Mutating a minibinder against an HxlR-family regulator

The target is an HxlR-family DNA-binding transcriptional regulator from Allokutzneria, possibly a single domain of it.

Target sequence: MSTSHPPGAAASVTRALEEIGDFEVLLVLTHVFCGVETEEELLATAGPRRDEAKELLQRMIEYGFLERRPRLQRSTMAWAYEVTRKGEELREVVTLLERFGERWAGPDAELLPYPRERVAR

Starting binder sequence: MSISEAIERLKRLRRRPTREAIDWVKELARISGEELTDEEAETVVRVLASGLIILYRRRRELMQ

The predicted pose of the binder on its target:
């Protein structure tokens, strides 16, 4: 197999995916890029796999993609998540995946329940 | 279109990348200053399709 990847888009996507090791990291990032901030909101996107999503969030903090801080919401403390500078570098990869999916997988097969303009911008 | 249909379309595209998808990737790379060969663009198409298949399978699970 040729491993020669040119600098730019192809190499960047490949390196990003190899570094994060898990496409699910990109799914979490799409939610945060769309303005989903609290742990409860992020875990709600996981449905029955909440425990796996919680472990993933912890790993994303350890990898340096996210930071979290306590936020008081309706008299209940909750974690709020923000994307780090390192995580922001993946915004273009997420945007590319959304554009690729829209073009080639079908216009109604959305990755997220949120408007696409919030992800792309 | 259903998520299952999207997954099947992506699987077909991954197995046999179309000229249109290859050219689409080459144009995006060119805009950012990169010139890709057909082979390199084909690799990018396969990687993107594989990633989306995983994400769509996850979304399908969440909707059940």
């Amino acid at each position: 197999m040729s491993t020669s990847h040119p600098p730019g888009a192809a190499a960047s996507v490949t390196r990003a995916l190899e570094e994060i090791g898990d496409f699910e990291v990109l799914l979490v990032l799409t939610h945060v890029f769309c303005g989903v901030e609290t742990e409860e909101e992020l875990l709600a996107t996981a449905g029955p796999r909440r425990d796996e999503a919680k472990e993933l969030l912890q790993r994303m903090i350890e990898y340096g993609f996210l930071e979290r801080r306590p936020r008081l919401q309706r008299s209940t403390m909750a974690w709020a998540y923000e994307v780090t500078r390192k995580g922001e570098e993946l915004r273009e990869v997420v945007t590319l995946l959304e554009r690729f999916g829209e073009r080639w997988a079908g216009p109604d097969a959305e990755l997220l329940p949120y408007p696409r303009e919030r992800v792309a911008r | 279109m259903s998520i299952s249909e999207a997954i099947e379309r992506l699987k077909r595209l991954r197995r046999r990348p179309t000229r249109e998808a290859i050219d689409w990737v080459k144009e995006l790379a060119r805009i950012s200053g990169e010139e890709l060969t057909d082979e390199e663009a084909e690799t990018v198409v396969r990687v993107l399709a594989s990633g989306l298949i995983i994400l769509y399978r996850r979304r399908r699970e969440l909707m059940q």

All structures and outcomes here are computed predictions about the binding interface, not measurements.

What does R59T do to the starting binder? Its R59, on helix 3, lies against target E110 and hydrogen-bonds to that residue's backbone. Predicted binding is far weaker. The candidate cannot be reliably placed on the target, but threonine is probably too short to make that bond.

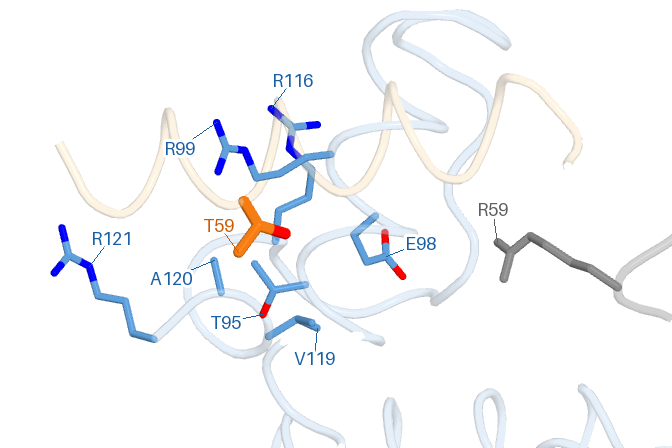
R59T overlaid on the earlier design's pose, with the old side chain gray, the new one orange and target residues, including E98, R99 and R116, blue. The close-ups each come from a single predicted structure, whose polar contacts are dashed; some don't hold up in repeat predictions, and the text doesn't count them.

How does L48Y+R59V fare? Besides R59, it replaces binder L48, which nestles against target L96, L97 and F100 from helix 3. This candidate is less likely to bind, by the model, and its position is uncertain. Tyrosine may crowd the nonpolar patch, or valine may fail to replace the bond to target E110.

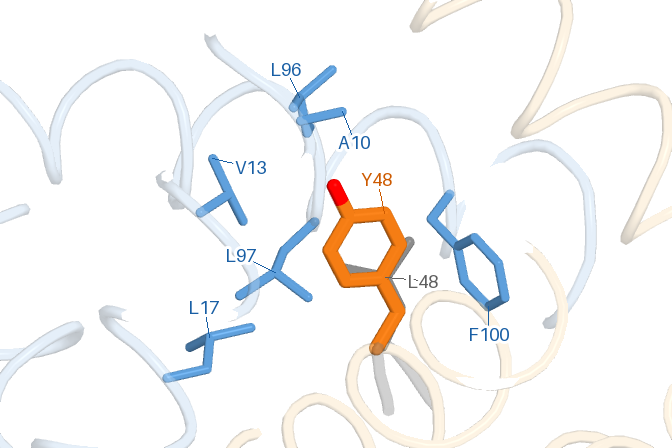
L48Y with target V13, L17, L96, L97 and F100.

What happens with L52G+R59N? On helix 3, binder L52 touches target L97, F100 and L111, while R59 holds the backbone of target E110. Predicted binding is much weaker, and no dependable complex emerges. Both side chains shrink at once, so the loss cannot be assigned to either.

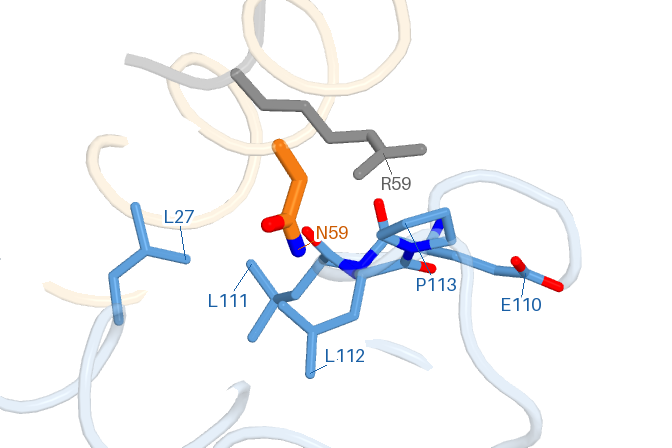
R59N superimposed on the earlier pose, with target L27 and E110 to P113.

What comes of W24L+L48W? Binder W24, on helix 2, spreads over target R99, F100, R103 and W104, and L48 meets target L96, L97 and F100. By the model, binding is less likely. The new contacts are uncertain, though leucine may cover too little at 24, or tryptophan may take too much room at 48.

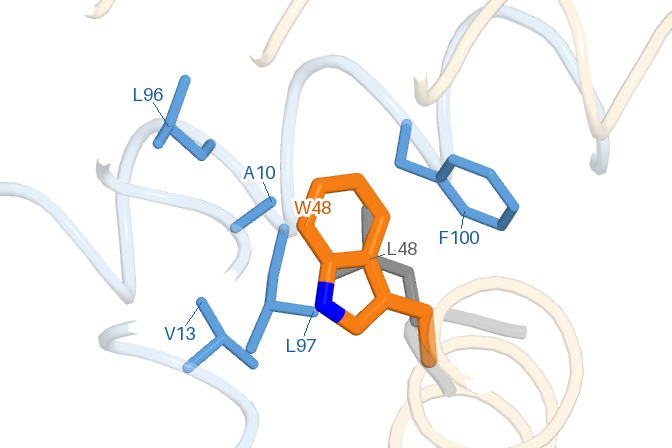
L48W with target A10, V13, L96, L97 and F100.

How does R59Q compare? It again replaces the binder arginine that rests on target E110 and bonds to its backbone. Predicted binding is about the same, and the starting design remains the running best. Glutamine loses the packing but keeps the hydrogen bond, suggesting that a donor with enough reach matters more here than positive charge.

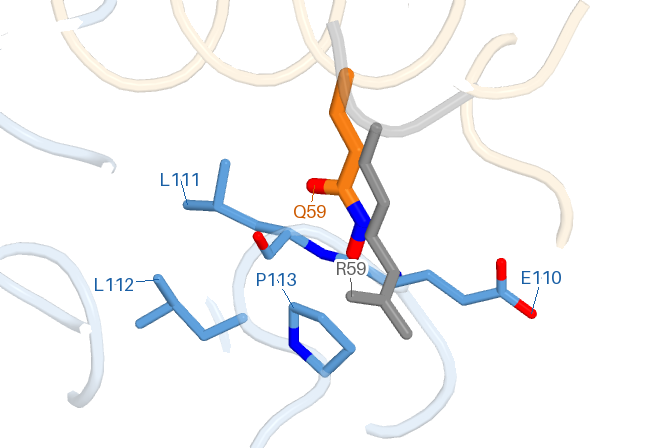
R59Q with target E110, L111, L112 and P113.

What is the effect of L36W+Y56N? Binder L36, in a loop, only grazes target A10. Y56, on helix 3, contacts target A105, A109 and L111 and hydrogen-bonds to the A109 backbone. The candidate is far less likely to bind, by the model, and has no trustworthy placement. Lost nonpolar surface at 56 or added bulk in the loop could be responsible.

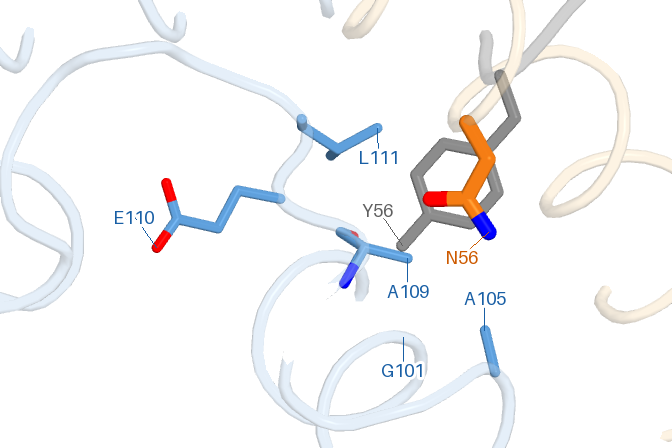
Y56N overlaid on the earlier pose, with target A105, A109 and L111.

What about E61K+L62K? Near the end of helix 3, binder E61 brushes target R49, and L62 has no consistent partner. Predicted binding is weaker. With no reliable complex to inspect, one guess is that the added positive charge sits poorly beside target R49.

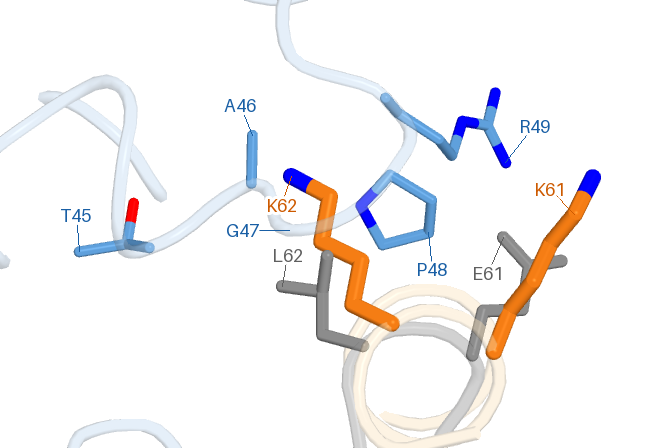
E61K+L62K superimposed on the earlier pose, with target T45 to R49.

How does the binder respond to L55F+Y56L? On helix 3, its L55 touches target F23, L27 and L111, while Y56 touches target A105, A109 and L111 and bonds to the A109 backbone. Predicted binding is stronger, and this becomes the running best. F55 settles against target L26, L27, L97 and L112. L56 keeps only target L111, and binder A6 leaves target A105. The ring may fill the leucine-rich patch well enough to offset these losses, though the two mutations are not separated here.

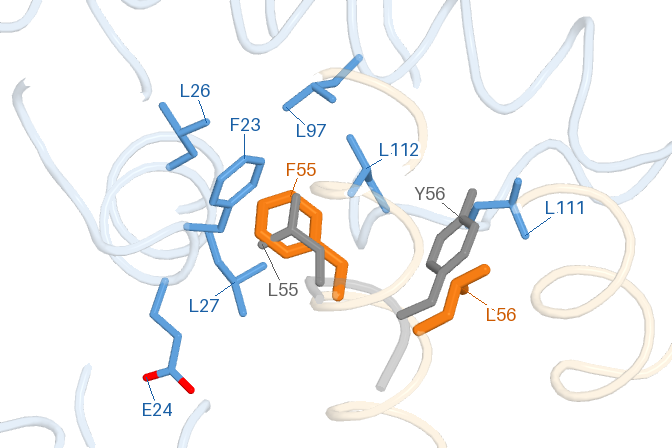
L55F+Y56L with target L26, L27, L97, L111 and L112.

What does I54Y do? Binder I54, on helix 3, leans on target F23. The candidate is far more likely to bind, by the model, and is carried forward. Y54 retains that contact and adds packing and a hydrogen bond with target E24. Binder S50 also gains target F23, and binder L52 gains target G101. Tyrosine probably suits this spot by offering a ring to the phenylalanine and a hydroxyl to the neighbouring carboxylate.

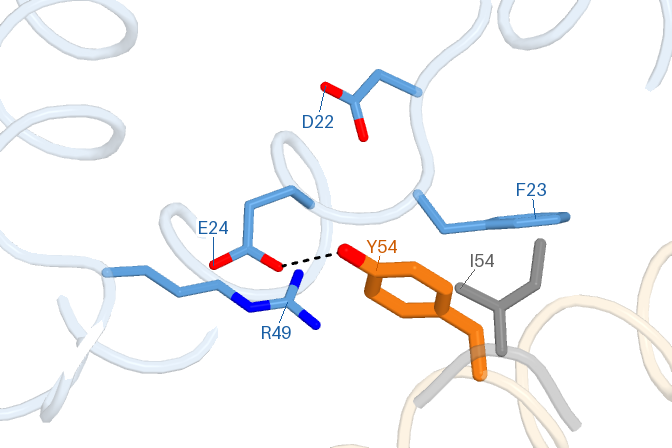
I54Y with target D22, F23, E24 and R49.

What follows from V47L+F55Y? On helix 3, binder V47 touches target V13 and L17, and F55 touches target L26, L27 and L97. Predicted binding is far weaker than for the running best. L47 keeps only target L17, while Y55 leaves target L26 and L97 and lies against L27, L112 and P113. A plausible cause is that the hydroxyl is costly to bury among leucines, although V47L may contribute.

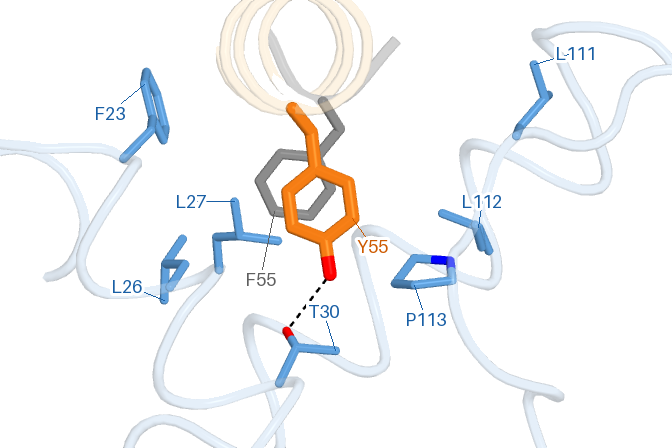
F55Y with target L26, L27, L112 and P113.

And V47L+G51A? Binder V47 contacts target V13 and L17, and G51, a turn further along helix 3, scarcely reaches target F23 and L97. Predicted binding is stronger, so both mutations join the running best. L47 meets target T14 and L17, and A51 rests on target F23 and L97. The added methyl may fill a small gap and steady the helix. Since V47L is present here too, F55Y looks the likelier cause of the previous loss.

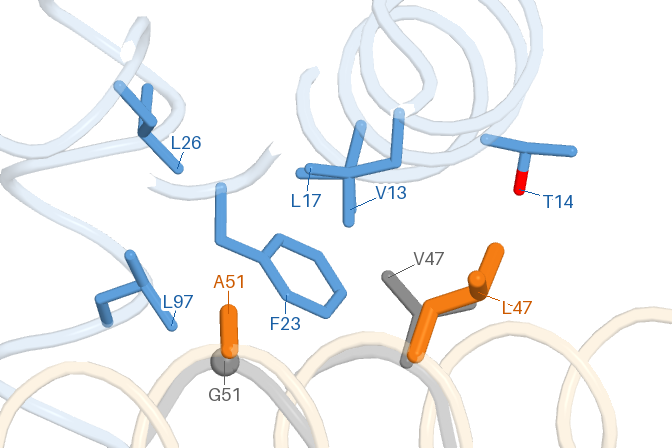
V47L+G51A with target T14, L17, F23 and L97.

How does S32K fare? Binder S32, on helix 2, lightly touches target P7, G8 and A9. Predicted binding is essentially unchanged, and the mutation is not kept. Lysine forms a salt bridge with target E92, but binder E34 loses its hydrogen bond to the backbone of target A11. The two effects may cancel.

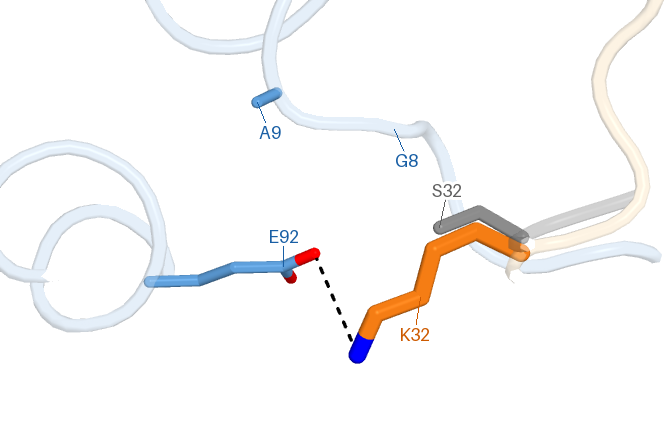
S32K with target G8, A9 and E92.

What happens with V45I+A51L? On helix 3, binder V45 sits against target F100, and A51 against target F23 and L97. By the model, this candidate is much less likely to bind. Both positions keep their partners, L51 adds target L26, and binder R9 gains target A105. However, binder S50 loses target F23, and binder E34 loses its bond to target A11. Extra bulk, perhaps mainly at 51, may wedge the helix out of position.

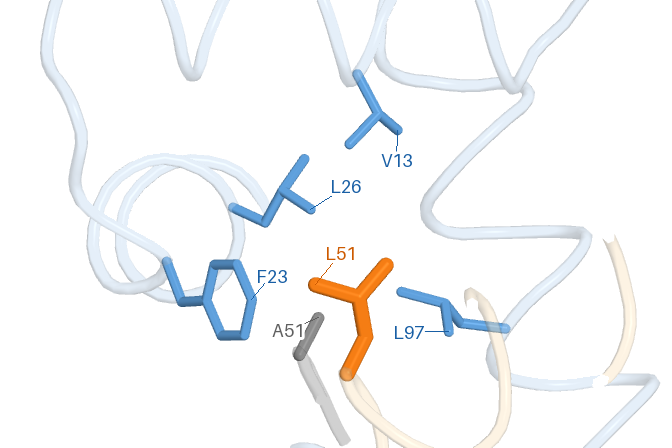
A51L with target V13, F23, L26 and L97.

What is the result of A49L+R59Q? On helix 3, binder A49 just reaches target F100, and R59 bonds to the backbone of target E110. Predicted binding is far weaker. L49 presses on target F100, but Q59 makes no lasting contact, and binder A6, L13 and E34 lose their links to target A105, F100 and A11, respectively. R59Q alone is neutral in the starting design, so the larger residue at 49 may be displacing the binder.

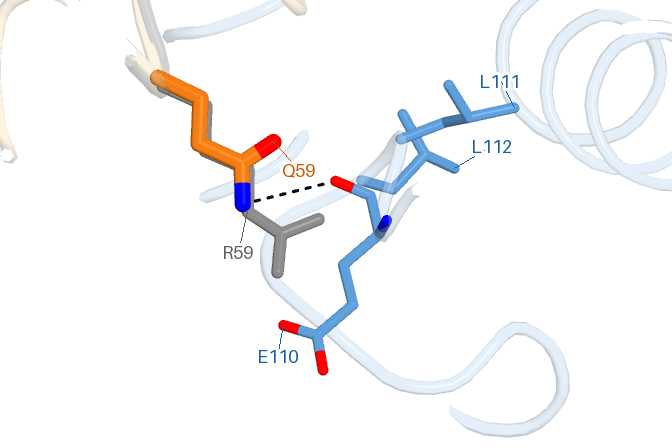
R59Q with target E110, L111 and L112.

How does Y54P compare? Binder Y54 lies against target F23 and E24 and hydrogen-bonds to the latter. Binding is far less likely, by the model. Proline keeps only target F23, which binder S50 and A51 both lose. Binder F55 picks up target F23, and binder E34 trades its bond to target A11 for contact with target A9. Proline removes the ring and hydroxyl and probably distorts helix 3 as well.

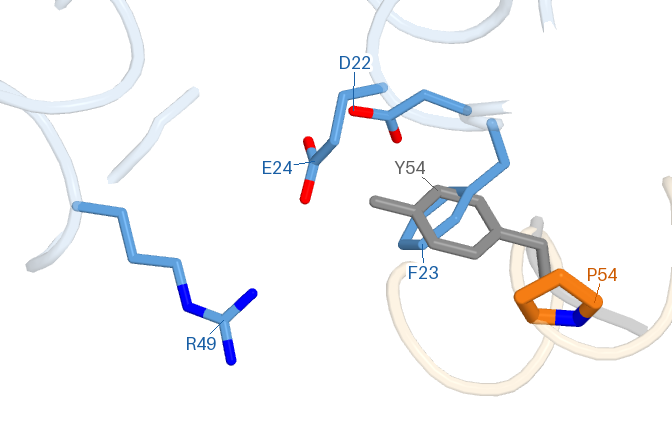
Y54P with target D22, F23, E24 and R49.

What comes of L28E+L52G? Binder L28, on helix 2, grazes target L96, while L52 contacts target L97, F100 and L111. Predicted binding is stronger, making this the running best. E28 lies along target L96 and forms a salt bridge with target R99. G52 only skims target L97 and L111, and binder A6 and E34 lose target A105 and G8, respectively. The salt bridge may drive the gain, or glycine may let the helix sit closer, but neither mutation is tested alone.

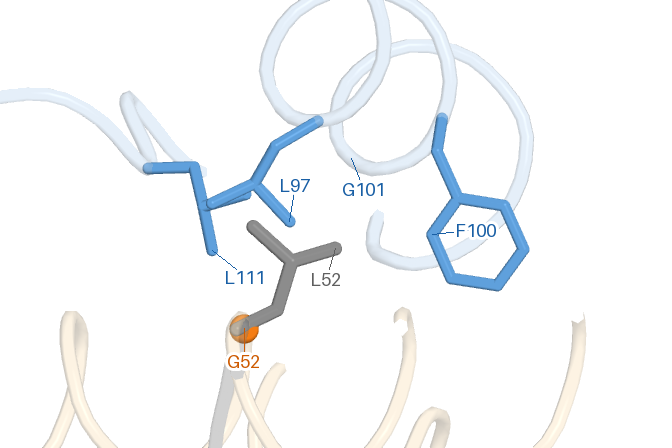
L52G with target L97, F100, G101 and L111.

What does Y54P do in this background? Binder Y54 still touches target F23 and E24, and now hydrogen-bonds to both E24 and R49 of the target. Predicted binding is again much weaker, this time with no reliable placement. Lost hydrogen bonds and a disturbed helix remain the likely reasons.

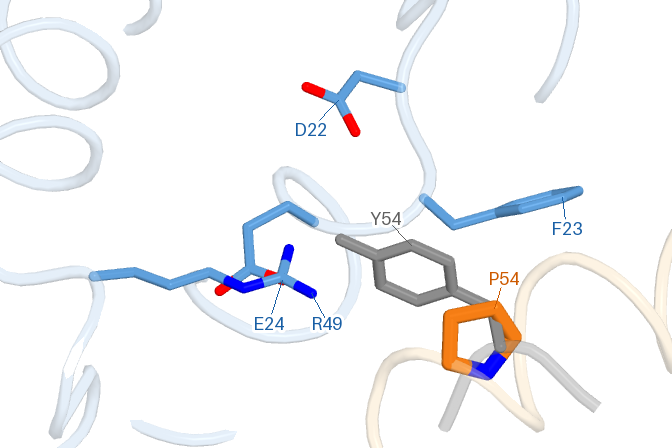
Y54P overlaid on the earlier pose, with target D22, F23, E24 and R49.

What about F55L? Binder F55 sits among target L26, L27, L97 and L112. The candidate is about as likely to bind, by the model, so F55 stays. Leucine touches target L97, L111 and L112. Binder A6 regains target A105, binder E34 shifts from target A11 to G8, and binder R58 loses target L27. Either nonpolar side chain seems adequate in this background, a reason for caution in crediting the earlier gain to L55F alone.

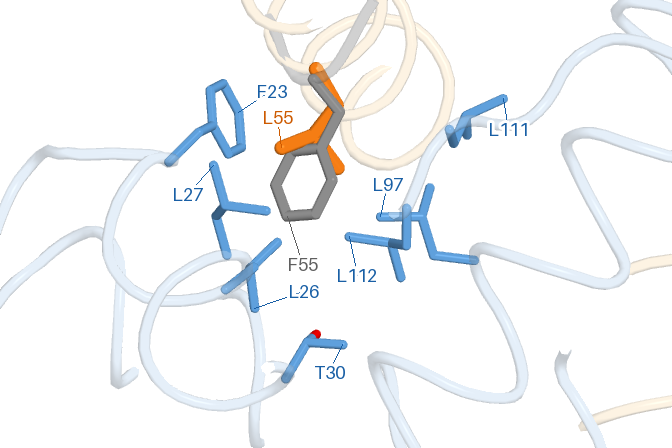
F55L with target L26, L27, L97, L111 and L112.

The best design overall carries L28E+V47L+G51A+L52G+I54Y+L55F+Y56L. Its interface is confidently modelled, and its predicted binding is far stronger than the starting design's.

Final binder sequence: MSISEAIERLKRLRRRPTREAIDWVKEEARISGEELTDEEAETVVRLLASAGIYFLRRRRELMQ

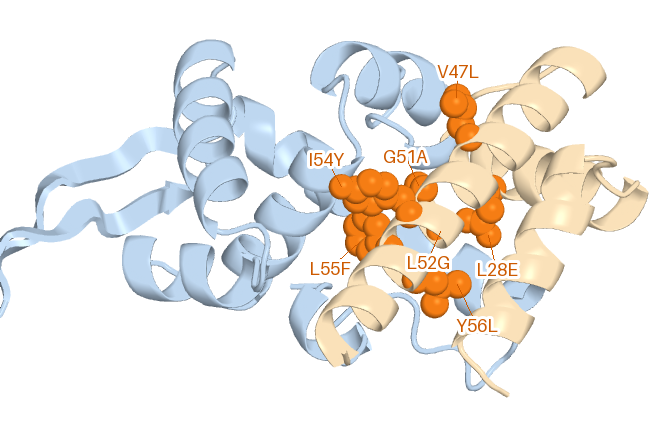
The whole final complex, with the target pale blue, the binder pale orange and side chains that differ from the start as orange spheres.

What does this target want from a binder? The predictions favor a nonpolar face on helix 3. Binder L47 covers target V13, T14 and L17, and binder L48 covers target L96, L97 and F100. A small alanine at 51 fits against target F23 and L97, phenylalanine or leucine at 55 suits the target's leucine patch, and leucine at 56 meets target L111. From the other helices, binder L10, L13 and W24 gather around target F100 and W104.

Around that core, the predictions favor polar groups that reach a partner. The clearest case is tyrosine at 54, which touches target F23 and bonds to target E24 and R49. Position 59 suits a long hydrogen-bond donor for the backbone of target E110. Binder E28, R58 and E61 pair with target R99, E24 and R49, respectively, though their separate contributions are untested.

The predictions disfavor proline at 54 and threonine at 59. Less certainly, because the evidence comes from paired mutations, they also argue against tyrosine at 55, asparagine at 56, large aromatics at 48, leucine at 24, 49 or 51, and lysines at 61 and 62.